The target is a cysteine methyltransferase from Bacteria candidate phyla, or possibly one domain of it.

Target sequence: MGLFDDIREVVRKIPKGKVSTYGDIAAMVGTTDARKAGWALHGNQDKTIPCHRVVKKDGTLAKNFSLGGWDEQQKLLEADGVVFTTDHQVDMETYRWNGGR

Starting antibody Fv, numbered sequentially along its heavy (H:) and light (L:) chains, with prefixes reserved for binder residues: VH: QVQLVQSGAEVKKPGSSVKVSCKASGGSFSKYAISWVRQAPGQGLEWMGGILPIRNVANYAQKFQGRVTITADESTSTAYMELSSLRSEDTAVYYCARGNGYPGRKINYEALALAIWGQGTTVTVSS VL: QSALTQPASVSASPGQSITISCTGTSSEVRNLKHASWYQQHPGKAPKLLIFDVKKLASGVSHRFSGSKSGNTASLTISGLQAEDEADYYCASPAPGQWSVFGTGTKVTVL

Backbone model:
Amino acid sequence: MGLFDDIREVVRKIPKGKVSTYGDIAAMVGTTDARKAGWALHGNQDKTIPCHRVVKKDGTLAKNFSLGGWDEQQKLLEADGVVFTTDHQVDMETYRWNGGR
Amino acid sequence: QVQLVQSGAEVKKPGSSVKVSCKASGGSFSKYAISWVRQAPGQGLEWMGGILPIRNVANYAQKFQGRVTITADESTSTAYMELSSLRSEDTAVYYCARGNGYPGRKINYEALALAIWGQGTTVTVSS
Amino acid sequence: QSALTQPASVSASPGQSITISCTGTSSEVRNLKHASWYQQHPGKAPKLLIFDVKKLASGVSHRFSGSKSGNTASLTISGLQAEDEADYYCASPAPGQWSVFGTGTKVTVL
Repeated sequence: MGLFDDIREVVRKIPKGKVSTYGDIAAMVGTTDARKAGWALHGNQDKTIPCHRVVKKDGTLAKNFSLGGWDEQQKLLEADGVVFTTDHQVDMETYRWNGGR
Repeated sequence: QVQLVQSGAEVKKPGSSVKVSCKASGGSFSKYAISWVRQAPGQGLEWMGGILPIRNVANYAQKFQGRVTITADESTSTAYMELSSLRSEDTAVYYCARGNGYPGRKINYEALALAIWGQGTTVTVSS
Repeated sequence: QSALTQPASVSASPGQSITISCTGTSSEVRNLKHASWYQQHPGKAPKLLIFDVKKLASGVSHRFSGSKSGNTASLTISGLQAEDEADYYCASPAPGQWSVFGTGTKVTVL
């Protein structure tokens, strides 16, 4: 039950149609190091963890997301109900998750 | 001028499925979201789901998740909506609609503005 | 219940102006910057009037205008005419789905 497991469980809580940032996820598990969220999600093998719902602070998608890169991440978010006006960048004003609040 | 022509009225028994078609003519198909919207008698509009053919991605309203499947055939410029496990409450007019037209590649959120509507398909579910 | 609430009915005399509100929950307030409006006459398919809050759809009279303030989008019909008697719906993106329709407003021209 390590920090990476805690990160993955927080990511599991991100609702369909919402996104979070690496920094927000890190803060929710008590670390100031957003890279730890990125490392936990990069190494994730549990397909029930919605890693595609985590984006950069400005809404930019991960270029190296999975094998299909950020085009694959965008497709997964579109299936969740996210609408893009600019490819590979989420409108954070509309879609950013408030951590359950 | 772009038109969406839907398949004809259907009478179905509870528990069965219905598949409604929506053929686009006179314009581009693959770059626009196609939505399915229903309206029960005397009721308001209800968004069921949609598809982005160029990305081959679909999204469904929570209420219909698991019962509705939306597909598209780009070669015939036709979208389909299949609703399974029909109940009397599914009696409605079913519309397809296409997002607001874009020229070029500037903005990709036409799914938000349904500029072109089909004529509607009445589906009646009765025993 | 719908995520977008509209008044059930609004009425006015010919030549007057009316405004129809469309109010979201706190999560839908952030989605209203892409609000759209539809007109539907009985027995007909809906017709797009307004998209992106205030942009007129092709061929739509400038008597229709849209705005937003806070978590509320508004459709205004000026110079009300008999043909404006119809049902009106707002729509917006919502979390989890590309679109959601408002509850609808019946406009009666007196």

Every structure here is computed, and every verdict on binding is a prediction drawn from a modeled interface rather than a measurement.

## H:A58R/H:I107L

We begin with two substitutions. H:A58, in CDR-H2, only grazes the target's A79, and H:I107, in CDR-H3, has no lasting contact. Engineered into the starting design, the pair is predicted to preserve binding.

The arginine still just brushes A79, while the leucine settles against E78. That extra packing brings no evident benefit, so the starting design remains the current lead.

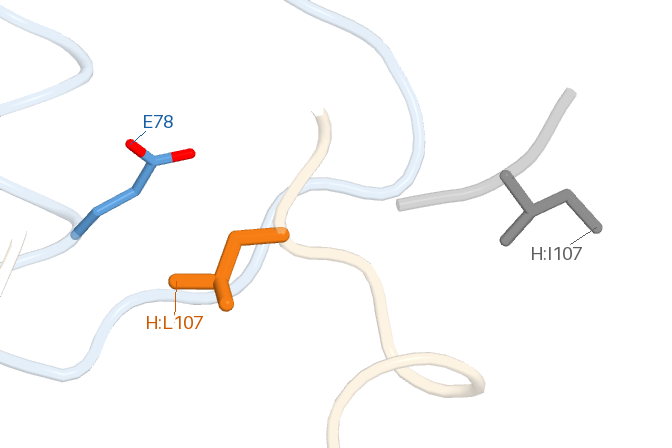
H:I107L beside the target's E78, with the old binder overlaid on the new pose; the old side chain is gray, the new one orange and the target's residues blue. Dashes in these pictures mark polar contacts in a single prediction; the text goes by what most predictions agree on, which may be fewer bonds.

## H:A115D

Next, a negative charge replaces H:A115, a CDR-H3 residue with no regular partner on the target. This variant's modeled engagement likely remains steady.

The aspartate finds no partner either, which probably explains the indifference. Elsewhere, the backbone of H:Y60 picks up a hydrogen bond to K16, but the lead stays as it is.

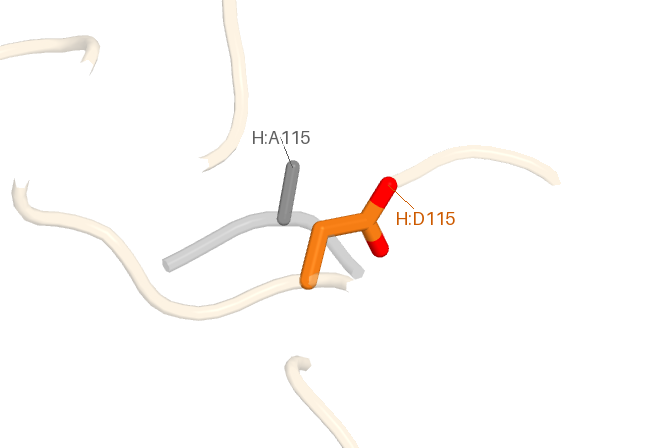
H:A115D, with no target residue near enough to draw.

## H:Y109E

Now take H:Y109, in CDR-H3, which rests against V83 and T85. With H:Y109E, the binder appears in the model to bind about as tightly.

Glutamate is a poor match for a valine surface, and it loses that packing. The hydrogen bond from H:Q65 to K16 goes too. Meanwhile H:L112 reaches T85 and L:N31 meets E93, which may compensate. We keep the tyrosine, although it looks dispensable.

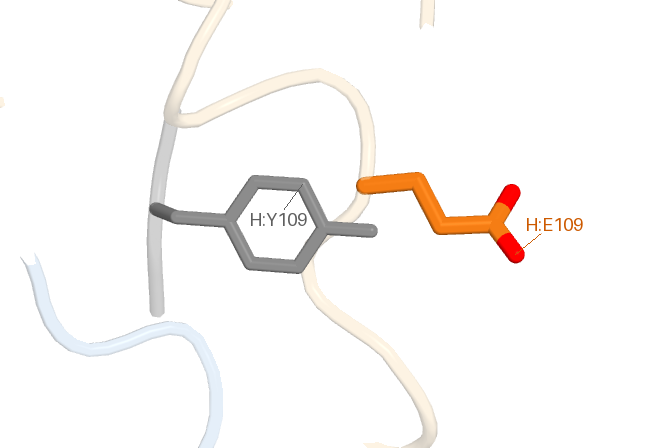
H:Y109E, with the old binder overlaid on the new pose and no target residue close enough to show.

## L:R30Y

Over in CDR-L1, L:R30 makes no consistent contact. We set L:R30Y against the current lead, and its predicted binding is essentially indistinguishable.

The tyrosine takes no hold on the target either, so this side chain seems to matter little. Elsewhere, H:K106 leans on F84 and H:Y109 hydrogen-bonds to Y95, without earning the variant a place as lead.

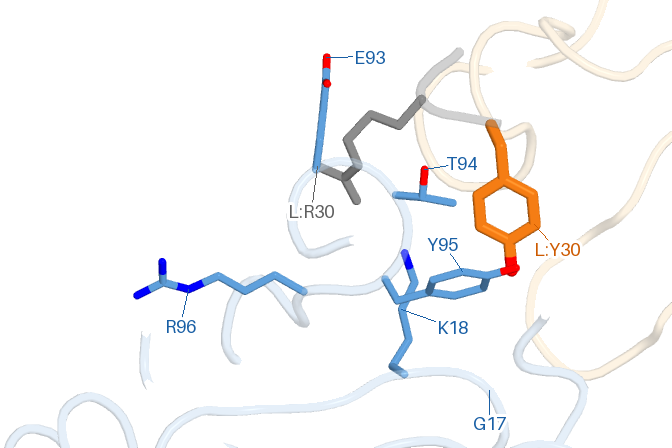
L:R30Y with the target's G17, K18, E93, T94, Y95 and R96.

## L:G96I

L:G96, in CDR-L3, lies in light contact with K16, G17, D80 and G81. Introduced into the current lead, L:G96I is predicted to loosen binding drastically.

The model yields no trustworthy pose, so any explanation is tentative. Glycine lets a loop approach a surface closely and adopt backbone angles that other residues resist. A branched isoleucine could spoil either property, and the glycine stays.

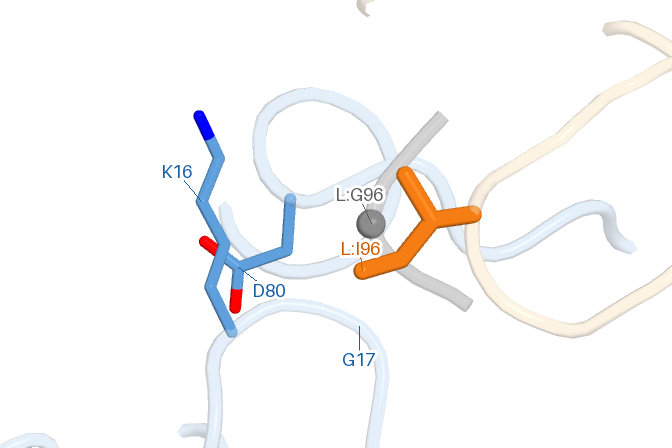
L:G96I with the target's K16, G17 and D80.

## H:V57Y

Back in CDR-H2, H:V57 nestles against K75, E78 and A79 on a target helix. The H:V57Y variant's predicted engagement likely fades, and by a wide margin.

Locally, you might be reassured, because the tyrosine touches the same residues and adds a hydrogen bond to E78. But H:L112 comes off V83, and L:W98 comes off G81. The large ring plausibly props the surfaces apart at the expense of the neighboring loops. We set it aside.

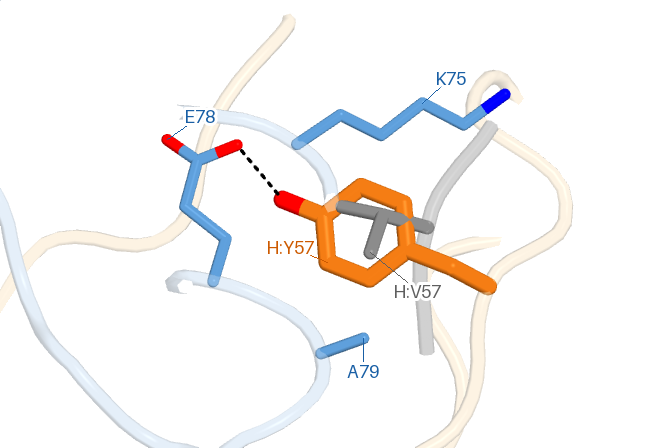
H:V57Y with the target's K75, E78 and A79.

## H:V57A

What about a smaller residue at that same spot on K75, E78 and A79? With H:V57A, the binder appears to bind less tightly in the model, though the drop is milder than with tyrosine.

Alanine hardly reaches K75 and loses the rest of the packing. New contacts from H:N59 to A79, H:Y60 to K16 and H:K106 to F84 do not make up for it. Together, these variants suggest a space that needs filling but is easily overfilled, so we keep valine.

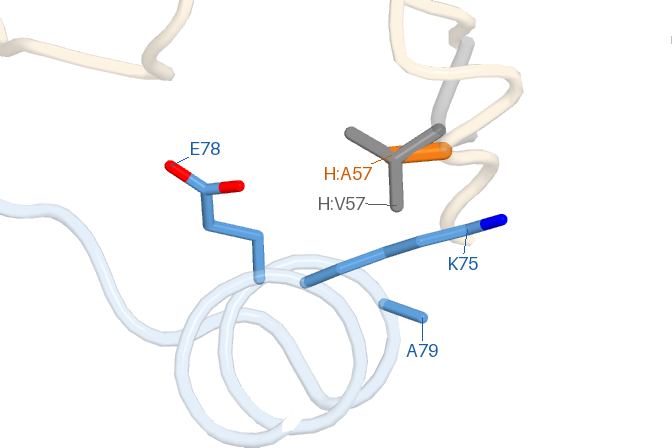
H:V57A with the target's K75, E78 and A79.

## H:I107T

We return to H:I107, which has no stable contact in the current lead. When H:I107T is compared with that lead, its predicted binding comes out much the same.

Threonine is smaller and more polar, but it is equally unengaged, so its chemistry probably has little to act on. The isoleucine remains.

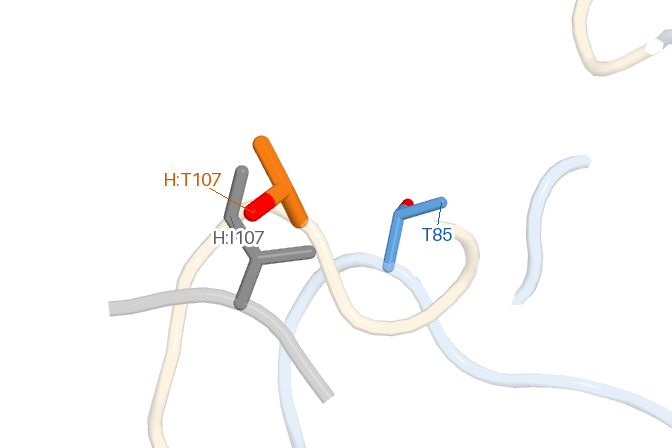
H:I107T with the target's T85.

## L:K33N

L:K33, in CDR-L1, forms salt bridges with the acidic D91 and E93. Built into the current lead, L:K33N is predicted to leave binding intact.

Asparagine gives up the bridges and makes no steady contact, while the H:Y60 backbone bond to K16 reappears. Salt bridges exposed to water often contribute little overall, and that may be the case here. The lead is unchanged.

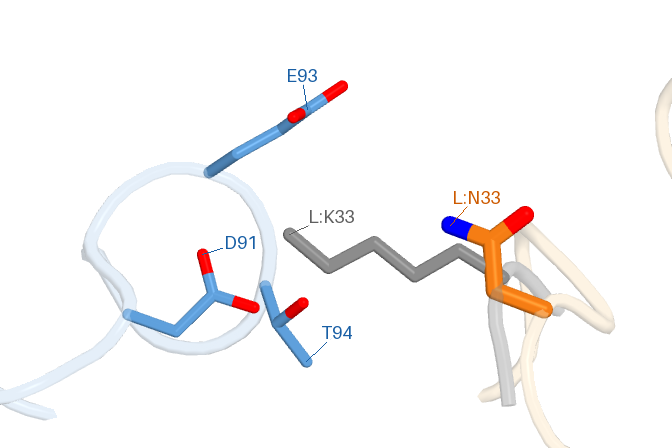
L:K33N with the target's D91, E93 and T94.

## L:P95V

In CDR-L3, L:P95 sits against K18. The L:P95V variant's computed engagement with the target likely intensifies.

Valine keeps K18 and extends the packing to G17. Farther away, H:K106 settles onto F84 and T85, while L:K33 loses its bridge to E93. A compact, branched side chain may cover this target loop better, and removing proline's ring may let the binder seat differently. This variant becomes the current lead.

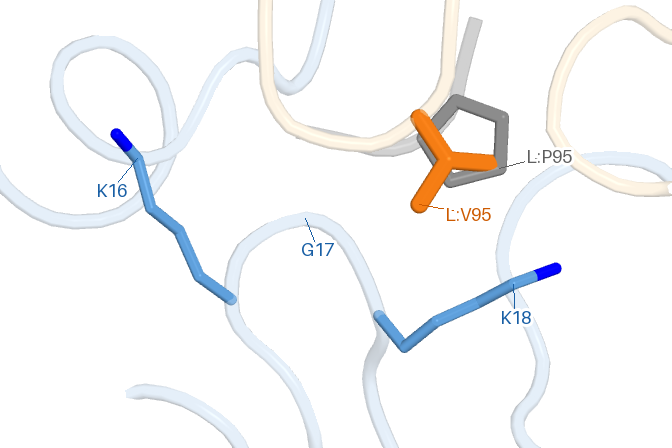
L:P95V with the target's K16, G17 and K18.

## H:P103S/H:A111P

Here CDR-H3 loses one proline and gains another. Neither H:P103 nor H:A111 has a persistent contact. With both substitutions, the binder is modeled to hold the target about as tightly.

The serine stays unengaged, and the new proline packs against V83. L:N31 bonds to T94, L:K33 regains E93, and L:W98 packs against E78. However, H:K106 leaves F84 and T85, and H:Q65 releases K16. These changes seem to cancel, and we do not adopt the pair.

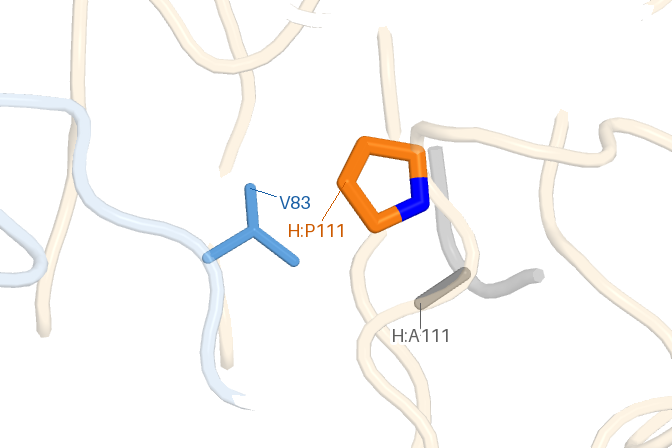
H:A111P with the target's V83.

## H:I107F/L:K33N

The contacts at these positions have shifted in the current lead. H:I107 now packs against E78 and V83, and its backbone hydrogen-bonds to E78 and to the backbone of F84. L:K33 only skims D91, E93 and T94. Set against the lead, H:I107F/L:K33N shows no clear difference in predicted binding.

Phenylalanine retains just the E78 packing, and asparagine has no steady partner. H:K106 also loses F84, T85 and its salt bridge with D87. The contacts do not explain why so much loss costs so little. The lead stands.

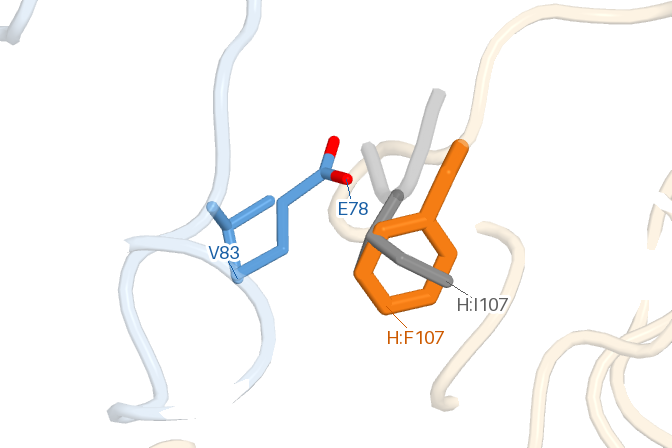
H:I107F with the target's E78 and V83.

## H:A111P

Now we see H:A111P alone, again replacing an alanine with no firm contact. Placed in the current lead, it is predicted to maintain binding.

Proline again meets V83, H:I107 reaches D87, and L:N31 bonds to T94 and the backbone of E93. As before, H:K106 lets go of F84 and T85, and H:Q65 of K16. The proline therefore seems to trade one set of contacts for another, and we leave it out.

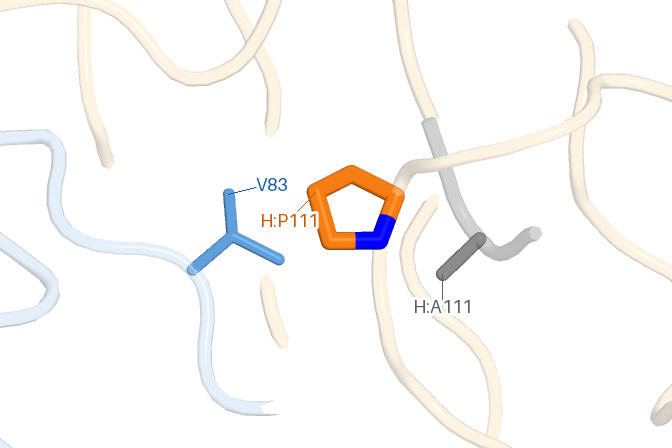
H:A111P, as a single substitution, with the target's V83.

## H:P103S/H:Y109P

H:P103 has no steady partner, whereas H:Y109 packs against V83 and T85 and now hydrogen-bonds to Y95. With H:P103S/H:Y109P, modeled engagement likely strengthens.

The serine remains unengaged, and the proline keeps the packing without the hydrogen bond. L:P93 joins in at V83, L:W98 packs against E78, and L:K33 recovers its bridge to E93. L:R30 also no longer sits near the like-charged K18.

A small, rigid ring may let the loops close in around V83. But neither substitution is tried alone, so the credit belongs to the pair, and both enter the current lead.

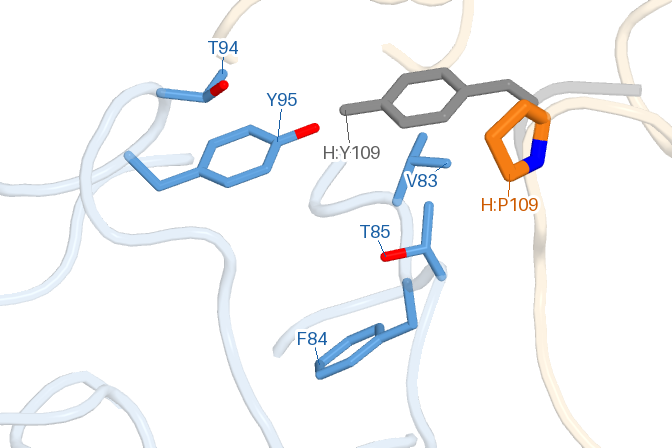
H:Y109P with the target's V83, F84, T85, T94 and Y95.

## L:L56R

L:L56, in CDR-L2, has no sustained contact with the target. With L:L56R, the predicted grip appears just as tight.

The arginine is presumably too distant for its charge to matter, as it finds no partner either. We retain the leucine.

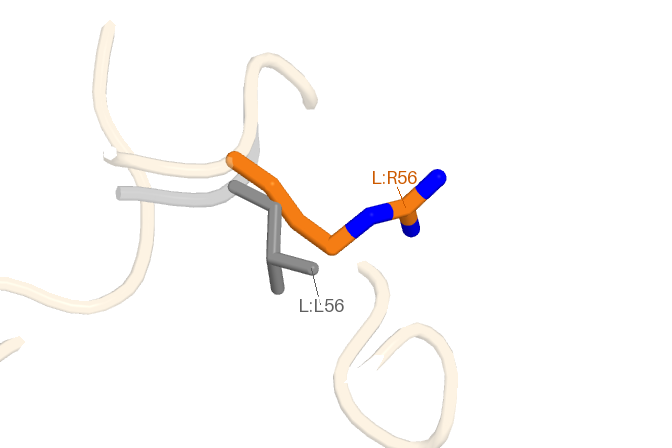
L:L56R, with no target residue within drawing range.

## H:N100L/H:I107K

Both positions lie in CDR-H3. H:N100 makes no steady contact, while H:I107 packs against E78 and makes backbone hydrogen bonds to E78 and F84. Against the current lead, the predicted binding of H:N100L/H:I107K is inferior.

The leucine gains no contact, and the lysine merely brushes T85 and T86. H:K106 loses F84 and D87, and H:Q65 loses K16, although H:N108 gains a backbone bond to T85 and L:W98 reaches V83.

The loop seems to have shifted, and either substitution could be responsible. Phenylalanine at H:107 accompanied similar losses without a penalty, but it kept the E78 packing, as lysine does not. We discard this pair.

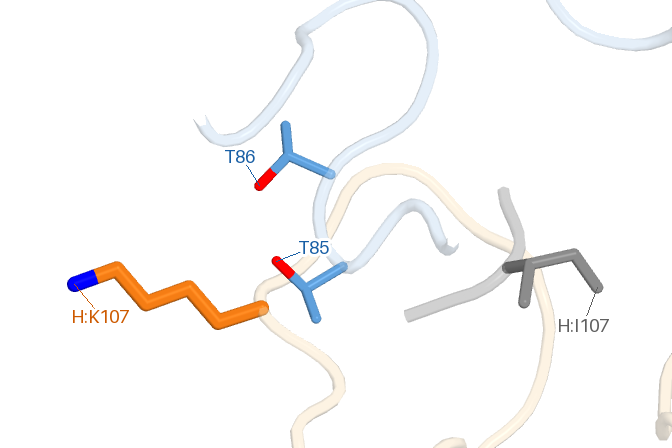
H:I107K with the target's T85 and T86, the old binder overlaid on the new pose.

## What the target asks for

The best design carries L:P95V and H:P103S/H:Y109P. It is predicted to bind better than the starting design, with a confidently modeled interface.

Its sequence is: VH: QVQLVQSGAEVKKPGSSVKVSCKASGGSFSKYAISWVRQAPGQGLEWMGGILPIRNVANYAQKFQGRVTITADESTSTAYMELSSLRSEDTAVYYCARGNGYSGRKINPEALALAIWGQGTTVTVSS VL: QSALTQPASVSASPGQSITISCTGTSSEVRNLKHASWYQQHPGKAPKLLIFDVKKLASGVSHRFSGSKSGNTASLTISGLQAEDEADYYCASPAVGQWSVFGTGTKVTVL

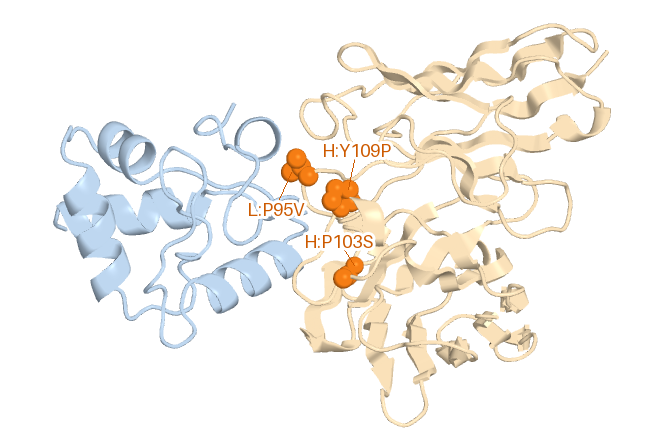
The whole final complex, with the target pale blue, the binder pale orange and the side chains that differ from the start as orange spheres.

So what do the predictions favor? On the helix bearing K75, E78 and A79, they favor a medium-sized nonpolar residue, valine, at H:57. Around it, H:R55 pairs with E78, H:N59 bonds to the backbone of A79, and L:W98 covers E78 and G81, though none of these is tested by substitution.

At the K16 to K18 loop, they favor valine at L:95 beside glycine at L:96. Over V83 and T85, they favor compact nonpolar packing, with proline at H:109, accompanied by serine at H:103 and supported at V83 by H:L112 and L:P93. H:I107 lies against E78 and pairs with the backbone of F84, although several replacements there are tolerated. The salt bridges of L:K33 and H:K106 look optional.

The things to avoid are bulk at L:96, a much larger or smaller residue at H:57, and the H:N100L/H:I107K combination. Expect little from adding charge away from the interface. For this target, the predictions mainly reward side chains sized to let the neighboring loops sit close.